# Nanobody mutations against a Propionibacteriales hemerythrin domain-containing protein

The target was a hemerythrin domain-containing protein from Propionibacteriales.

Target sequence: MDEHFEMLDLSGDIRHCLVSGDHRRAARLLDVLGDRLAPHARREERGIFAALREKDEFVEELRGLEEEHAAFDEILAGLDPGTTDFPGRVLALLDDLSLHIDRENLGIFPIAVVTLGASGWDLVAEAGEEGAVGVSQAHRG

Starting nanobody, numbered sequentially: QLQLVESGGGLVQAGGSMRLSCAASRNISRDEVGWHRQAPGKQRELVAKIFRESTDYADSVKGRFTISRDNTKNTVYLQMNSLKVEDTAVYYCAAELYFSGKTYWGQGTQVTVSS

Co-folded model of the target and the binder:
């Protein structure tokens, strides 16, 4: 829960910077937000999403959430604080992120609590443990 | 959506040099980019990777190969010096995306080192 509160605080700070016209500071804070969210997105795909997919349930909703993770990569890669459309693009990104988080918190995570058995939660715990020690040959760099 | 196009491969004599380029369809400055290679009958292996200011190399190429990046051209390079016949392989560029961790691969470029 502390992590989601921190993410909402950063989003608010970014919006404030955009209102104040401080686009470079907004961009720096957006990088901080991305650095905090990327590990969570990866843990979600390895953990809860994988556990639910093993039960062959909610496959279409999971695919949508994973596609949104990839879409954030594309949006972030295209942002330039020197452009006139930068504030609008960042506000849209933050709105999309807020909706994404809401779908996880109010949808897929409560469904996982009801749906997963002991073996499913073992998989979630294992993915979190791997994330905590941070060792995957494909992801160490 | 990300597209990677390798170029610069070809035939070179042992002891020679060659520079490979990996051109990306958009900005990859946040992403982890690497060169991999696959010799006939062998598994694909990591050769070099670059992430932000950090680089890493396979032991077999340390001191001979250099990975570098030009973010203004969305391009990553592999400078290969003191080439050996054992370096003969198809060389692939790969990018692991910053946020999602999704990996995109190029189609590869052949490097052939003749004795």
């Amino acid at each position: 829960m502390d992590e989601h509160f921190e993410m909402l605080d950063l989003s608010g700070d970014i919006r404030h910077c955009l209102v104040s016209g401080d686009h470079r500071r907004a961009a720096r804070l957006l990088d901080v937000l991305g650095d905090r969210l990327a590990p969570h997105a990866r843990r979600e795909e390895r953990g809860i999403f994988a556990a639910l997919r093993e039960k062959d349930e909610f496959v279409e909703e999971l695919r949508g959430l994973e596609e949104e993770h990839a879409a954030f990569d594309e949006i972030l890669a295209g942002l330039d604080p020197g452009t006139t459309d930068f504030p609008g693009r960042v506000l849209a990104l933050l709105d999309d992120l807020s909706l994404h988080i809401d779908r996880e918190n109010l949808g897929i995570f409560p469904i996982a609590v009801v749906t997963l058995g002991a073996s499913g939660w073992d998989l979630v715990a294992e993915a979190g443990e791997e994330g905590a020690v941070g060792v995957s040959q494909a992801h160490r760099g | 959506q990300l597209q990677l196009v390798e170029s610069g491969g070809g035939l070179v004599q042992a002891g020679g040099s060659m520079r490979l380029s990996c051109a990306a369809s958009r900005n990859i400055s946040r992403d982890e980019v690497g060169w991999h290679r696959q010799a006939p009958g062998k598994q694909r292996e990591l050769v070099a990777k670059i992430f932000r200011e950090s680089t890493d190399y396979a032991d077999s190429v340390k001191g001979r190969f250099t990975i570098s990046r030009d973010n203004t051209k969305n391009t990553v390079y592999l400078q290969m010096n003191s080439l050996k016949v054992e370096d003969t392989a198809v060389y692939y560029c790969a990018a692991e995306l910053y946020f999602s961790g999704k990996t995109y691969w190029g189609q590869g470029t052949q490097v052939t080192v003749s004795s």

All structures, and every gain, loss or lack of effect described here, were computed rather than measured.

## 1. D31E, R52S and Y98M

The first candidate combined D31E, R52S and Y98M. Binder D31, in CDR1, lay near the like-charged target D73, and R52, in CDR2, formed a salt bridge with target D35. Y98, in CDR3, rested against target G34 and L76 and hydrogen-bonded to G34, D35, R42 and D73.

Predicted binding was far weaker, and the starting design remained the reference. The candidate could not be placed reliably on the target. Losing both the arginine charge and the tyrosine hydroxyl may have released target D35.

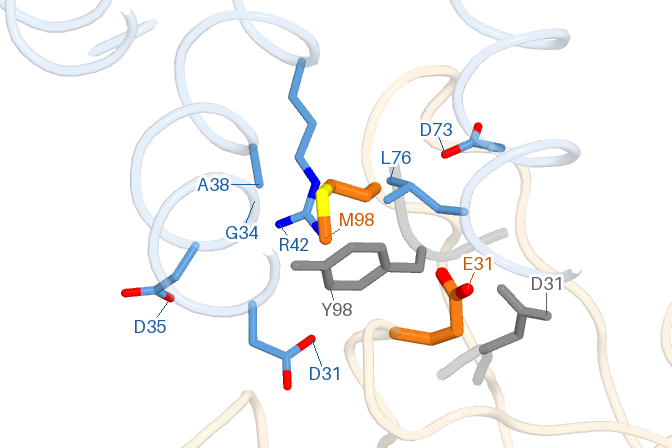
Y98M and D31E near target D31, D35, D73 and L76, with old side chains gray, new ones orange and target residues blue. Here and below, any dashes link polar atoms that lie close in one sampled model; the text follows the consensus of the predictions, so the two can differ.

## 2. D31N and G101A

D31N removed the binder charge near target D73, while G101A added a methyl group where CDR3 grazed target R42 and D73.

The pair was predicted to be harmless but offered no gain, and was not retained. A101 contacted target R46 and made a backbone hydrogen bond to E45. Binder S100 also bonded to target E45 but lost its backbone bond to D73, and binder E96 and L97 lost their links to target R42. These changes may have offset one another.

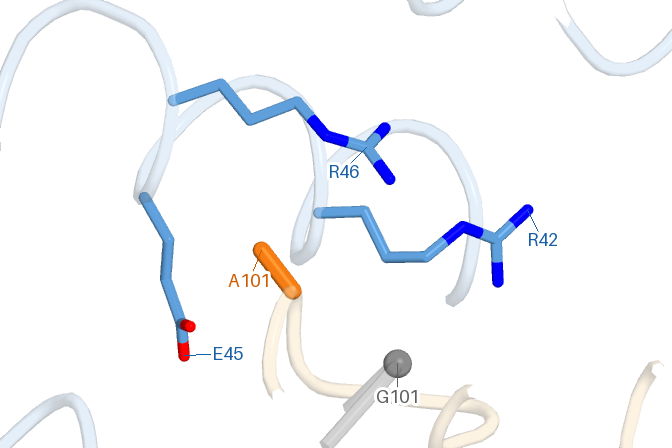
G101A beside target R42, E45 and R46.

## 3. D56Y, E96D and F99I

D56Y altered a CDR2 position without stable target contact. In CDR3, E96D shortened an acid paired with target R42, and F99I replaced a ring lying against target L37, A38, A41, H69 and F72.

The modelled interface improved, and this candidate became the reference. I99 gave up target A41 but added G34, D73 and L76, while Y56 and D96 made no lasting contacts. Branched isoleucine may suit this largely hydrophobic patch between helices better than a flat ring, although its contribution was not isolated.

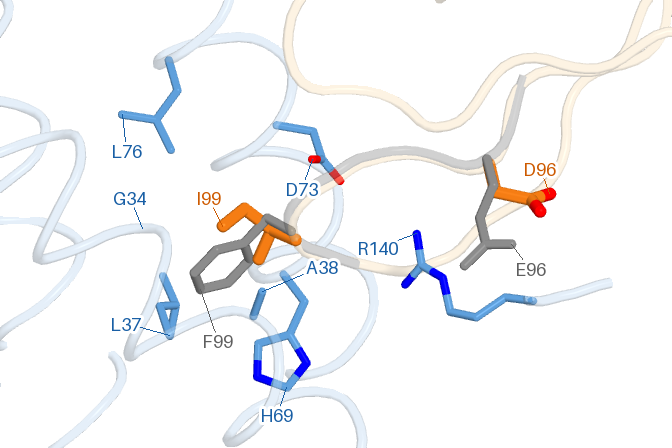
F99I and E96D with target G34, L37, A38, H69, D73 and L76.

## 4. R30K, S54T and L97G

R30K shortened a CDR1 residue that formed a salt bridge with target D31 and bonded to the backbone of target L76. S54T changed a noncontacting CDR2 position, and L97G removed a CDR3 side chain lying against target D73.

This candidate was a better predicted binder and replaced the reference. K30 kept the salt bridge, and G97 kept a backbone bond to target R42. Binder D31 no longer sat close to target D73, and binder Y98 regained contact with target L76. Reduced repulsion and a more flexible loop were plausible reasons, but the three effects could not be separated.

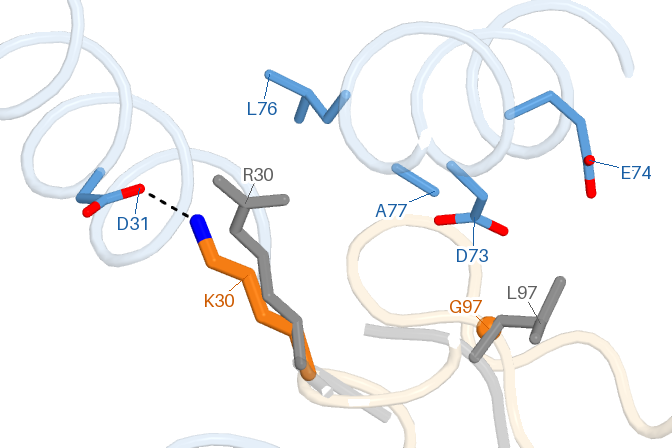
L97G and R30K near target D31, D73, E74, L76 and A77.

## 5. E32V and I99M

E32V replaced a CDR1 acid with no steady target partner. I99M put an unbranched side chain where isoleucine touched target G34, L37, A38, H69, F72 and L76.

The modelled interface deteriorated sharply, so the reference stood. The binder shifted, M99 lost target G34, H69 and L76, and V32 only brushed target G134. Poorer filling of the patch may have contributed, as may the loss of some structural role of E32.

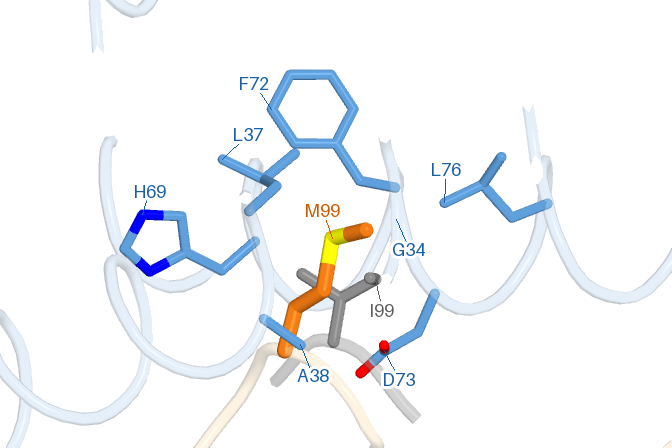
I99M among target G34, L37, A38, H69, F72 and L76.

## 6. R52H, Y98M and Y104A

R52H and Y98M changed the two binder residues bonded to target D35; Y98 also lay against target G34, A38 and L76. Y104A trimmed a CDR3 ring that skimmed target A70 and E74.

The candidate was a far poorer predicted binder and was discarded. No dependable binding orientation emerged. As in candidate 1, positions 52 and 98 changed together, suggesting that at least one anchored the complex.

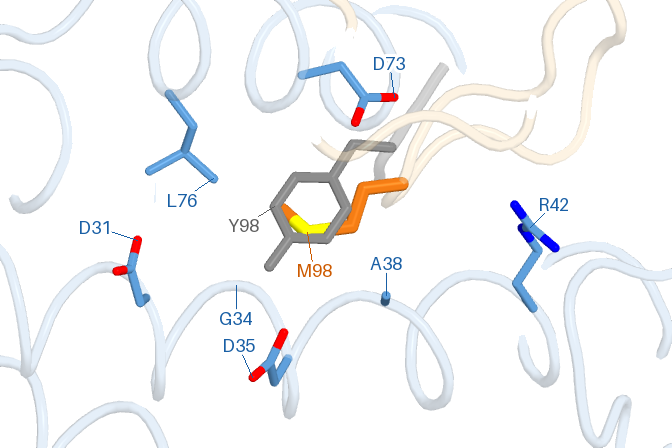
Y98M with target G34, D35, A38, R42, D73 and L76.

## 7. I99M and G101A

I99M changed the isoleucine seated in the target's hydrophobic patch, and G101A the glycine lightly touching target R42.

Predicted binding was weaker, leaving the reference unchanged. A101 made a backbone bond to target E45, but M99 lost target G34 and L76. Hydrogen bonds from binder G97 to target R42 and from binder S100 to target D73 also disappeared, suggesting that CDR3 sat less well.

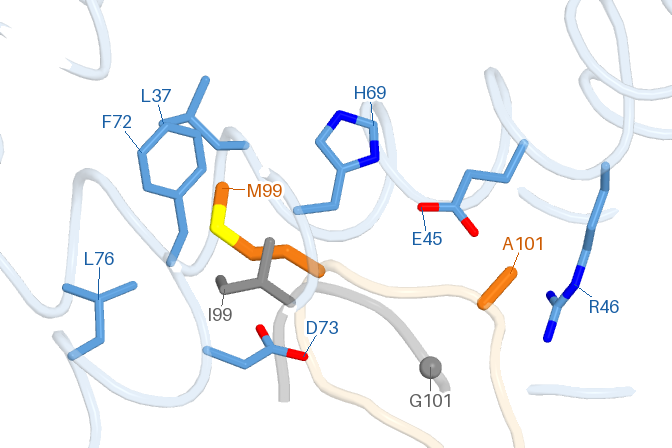
I99M and G101A near target L37, E45, H69, F72 and D73.

## 8. F51R, E53S and I99M

F51R and E53S made CDR2 more positive at two positions lacking stable target contacts. I99M again changed the residue lying between target L37, F72 and their neighbors.

The combination was predicted to be very harmful and was dropped. R51 and S53 found no steady partners, while M99 kept all of isoleucine's. Binder S100 lost a hydrogen bond to target D73, but the contacts did not explain so large a decline.

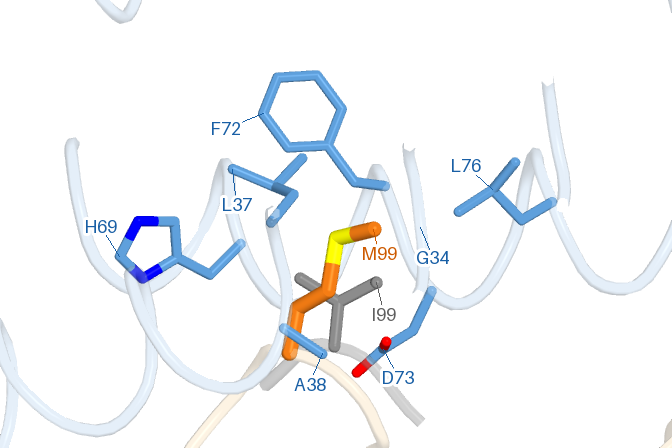
I99M surrounded by target L37, A38, H69, F72, D73 and L76.

## 9. F51R, I99M and G101A

This candidate joined F51R, at a noncontacting position, with I99M in the hydrophobic patch and G101A beside target R42.

It was a poorer predicted binder than the reference, which was kept. The binder moved, and A101 engaged target R42 and E45. M99 gained target A41 but lost G34, F72 and L76. The same two hydrogen bonds broke as in candidate 7, and the similar outcome suggested that F51R mattered little here.

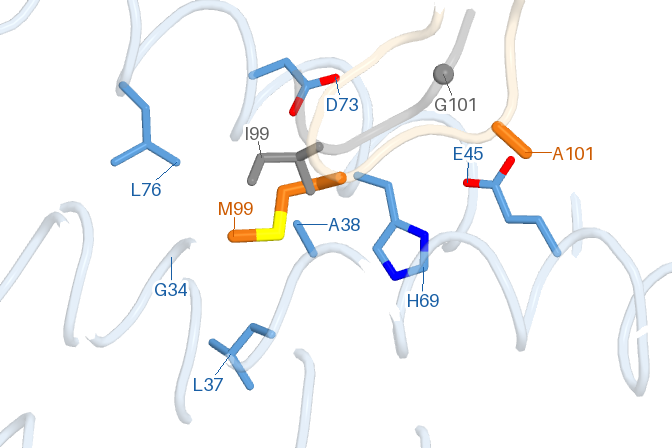
I99M and G101A with target G34, L37, A38, E45, H69 and L76.

## 10. E32V and G101A

E32V was paired with G101A. Binder E32 had no persistent target contact, and G101 only a marginal one with target R42.

Predicted binding was much weaker, and neither mutation was kept. V32 grazed target Q137, A101 contacted target R42 and E45, and binder S100 again lost a bond to target D73. The decline exceeded that of candidate 7, which shared G101A, hinting that E32 supported the binder in a way its target contacts did not reveal.

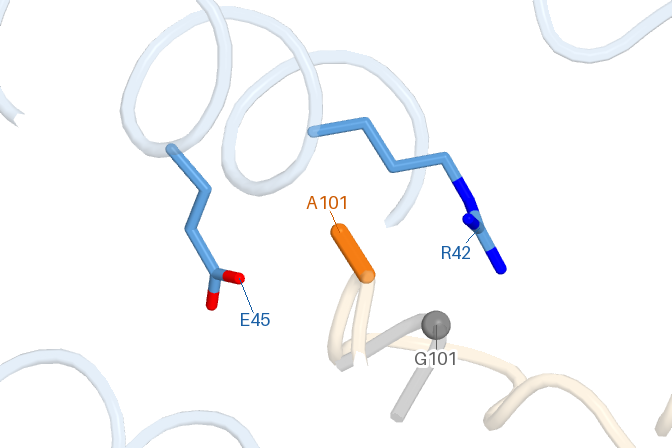
G101A next to target R42 and E45.

## 11. K102H and Y104E

K102H and Y104E altered two CDR3 residues at the edge of the interface. Both had made glancing contact with target A70, and Y104 also with target E74.

Predicted binding was stronger, making this the new reference. H102 lay against target E45 and E66 and hydrogen-bonded to E45, whereas E104 had no stable partner. The compact, polar histidine ring probably extended the interface, although a contribution from Y104E could not be excluded.

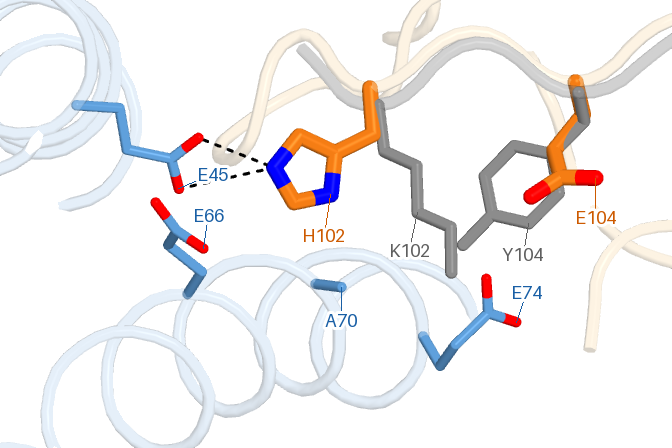
K102H and Y104E near target E45, E66, A70 and E74.

## 12. E32V and I99M

E32V and I99M were applied to the updated reference. There, E32 still lacked a target partner, and I99 touched target G34, L37, A38, F72 and L76.

The pair was predicted to be severely harmful and was rejected. The binder's placement was too uncertain to assign contacts, but the outcome matched candidate 5, suggesting that the mutations at 102 and 104 could not compensate.

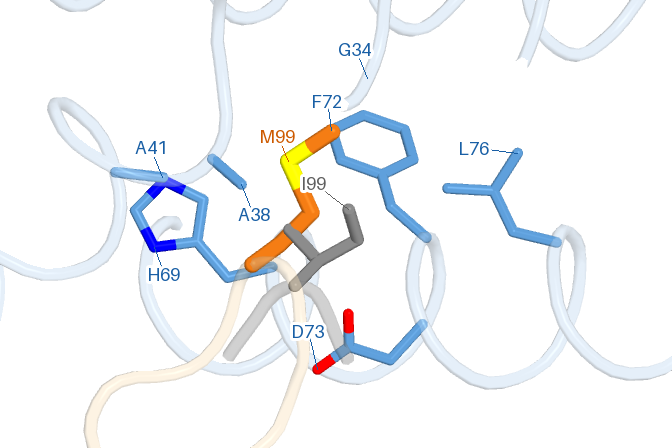
I99M with target G34, A38, A41, H69, F72 and L76.

## 13. E32V, I99M and G101A

Here E32V, at the noncontacting CDR1 acid, accompanied I99M in the hydrophobic patch and G101A at the fringe of target R42.

The modelled interface deteriorated greatly, and the reference held. M99 reached target A41 and H69 and formed a backbone bond with R42, but left G34 and L76. A101 engaged target E45 and R46, while binder G97 and S100 lost bonds to target R42 and D73, respectively. The new contacts apparently did not make up for those displaced.

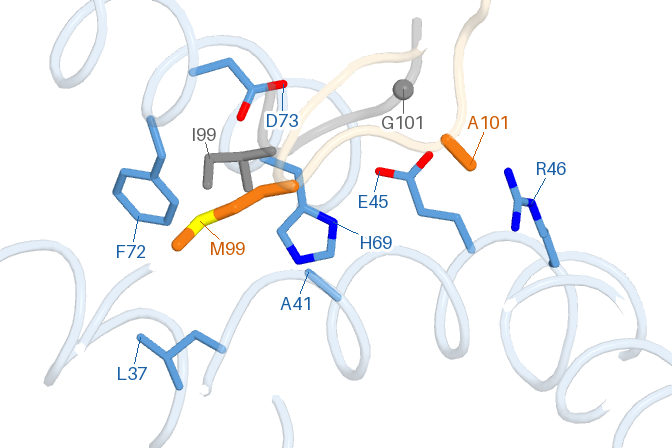
I99M and G101A beside target L37, A41, E45, R46, H69 and D73.

## 14. Y98W, I99F and H102K

Y98W enlarged the ring bonded to target D35, and I99F restored phenylalanine in the hydrophobic patch. H102K reverted the histidine that contacted target E45 and E66.

The result was a much poorer predicted binder, which was set aside. W98 still bonded to target D35 but lost tyrosine's bonds to the target backbone at D31 and D35. F99 gained other partners while losing target G34 and A38, and K102 made no steady contact. Two bulkier neighbors may have fitted poorly, compounding the loss of histidine.

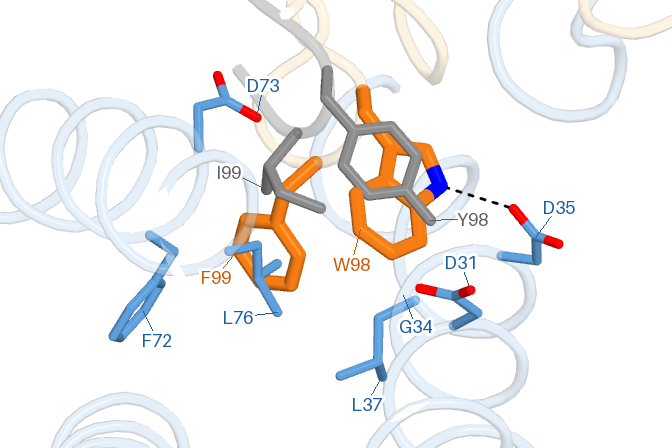
I99F and Y98W among target D31, G34, D35, L37, F72 and L76.

## 15. I99M, G101A and H102K

I99M, G101A and H102K all fell in CDR3. The original residues respectively filled the hydrophobic patch, brushed target R42, and engaged target E45 and E66.

Predicted binding was far weaker, so the reference was retained. M99 traded target G34 for H69, and A101 bonded to target E45, which K102 scarcely reached. Loss of the histidine contacts and of a bond from binder S100 to target D73 probably outweighed these gains.

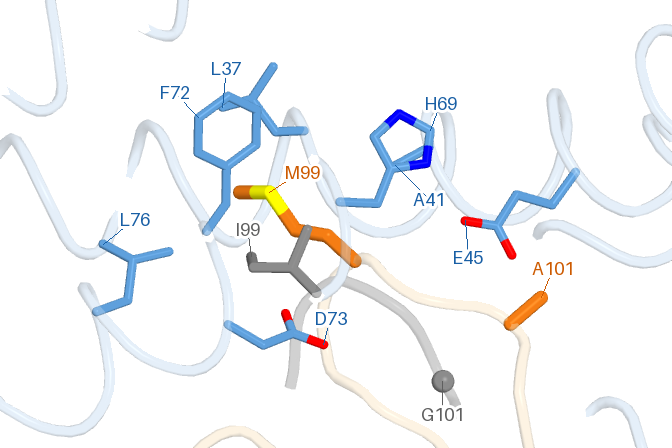
I99M and G101A with target L37, A41, E45, H69, F72 and D73.

## 16. F51R and G101A

F51R introduced a charge at a CDR2 position without a target partner, and G101A enlarged the glycine bordering target R42.

Together they were predicted to be very harmful and were not adopted. R51 formed a salt bridge with target D35, and A101 a backbone bond to target E45. However, binder Y98, S100 and H102 lost hydrogen bonds to target R42, D73 and E45, respectively. The added salt bridge seemed unable to offset a disturbed CDR3.

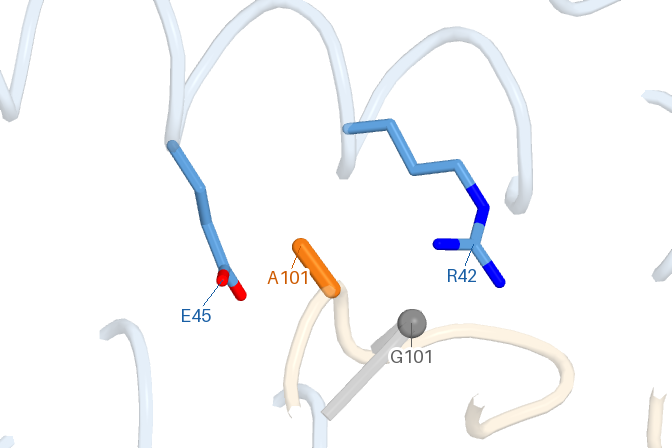
G101A alongside target R42 and E45.

## Final design and predicted preferences

Candidate 11 was the best overall and a far better predicted binder than the starting nanobody. It carried R30K, S54T, D56Y, E96D, L97G, F99I, K102H and Y104E, and its interface was modelled with confidence.

Final sequence: QLQLVESGGGLVQAGGSMRLSCAASRNISKDEVGWHRQAPGKQRELVAKIFRETTYYADSVKGRFTISRDNTKNTVYLQMNSLKVEDTAVYYCAADGYISGHTEWGQGTQVTVSS

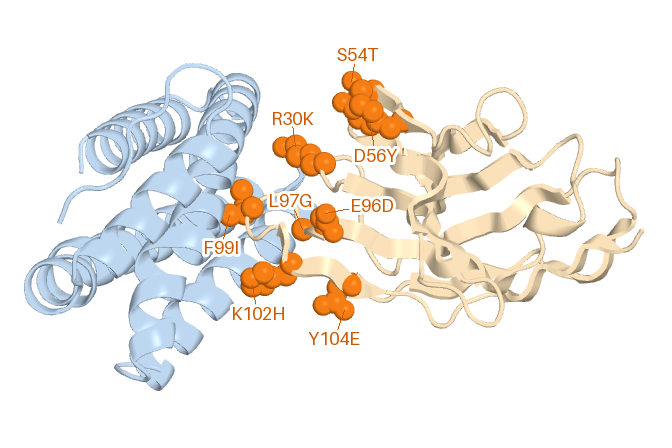
The final complex, with the target pale blue, the binder pale orange and side chains differing from the start as orange spheres.

The predictions favored an interface carried by CDR3 against the target's helices. They preferred tyrosine at binder position 98 to bond with target D35, branched hydrophobic isoleucine at 99 for the patch around target L37 and F72, serine at 100 to bond with target D73, and histidine at 102 against target E45 and E66. Glycines at 97 and 101 completed the loop. Around it, the positive binder residues R26, K30 and R52 paired with target E74, D31 and D35, respectively.

The predictions disfavored replacing binder R52 and Y98 together, and every combination containing E32V, F51R, I99M or H102K. G101A was tolerated once, with D31N, but otherwise accompanied weaker predicted binding and a lost bond between binder S100 and target D73. No mutation was tested alone, so these preferences were inferred from combinations. Overall, the predictions favored added contacts that left the hydrogen bonds from CDR3 to target D73 intact.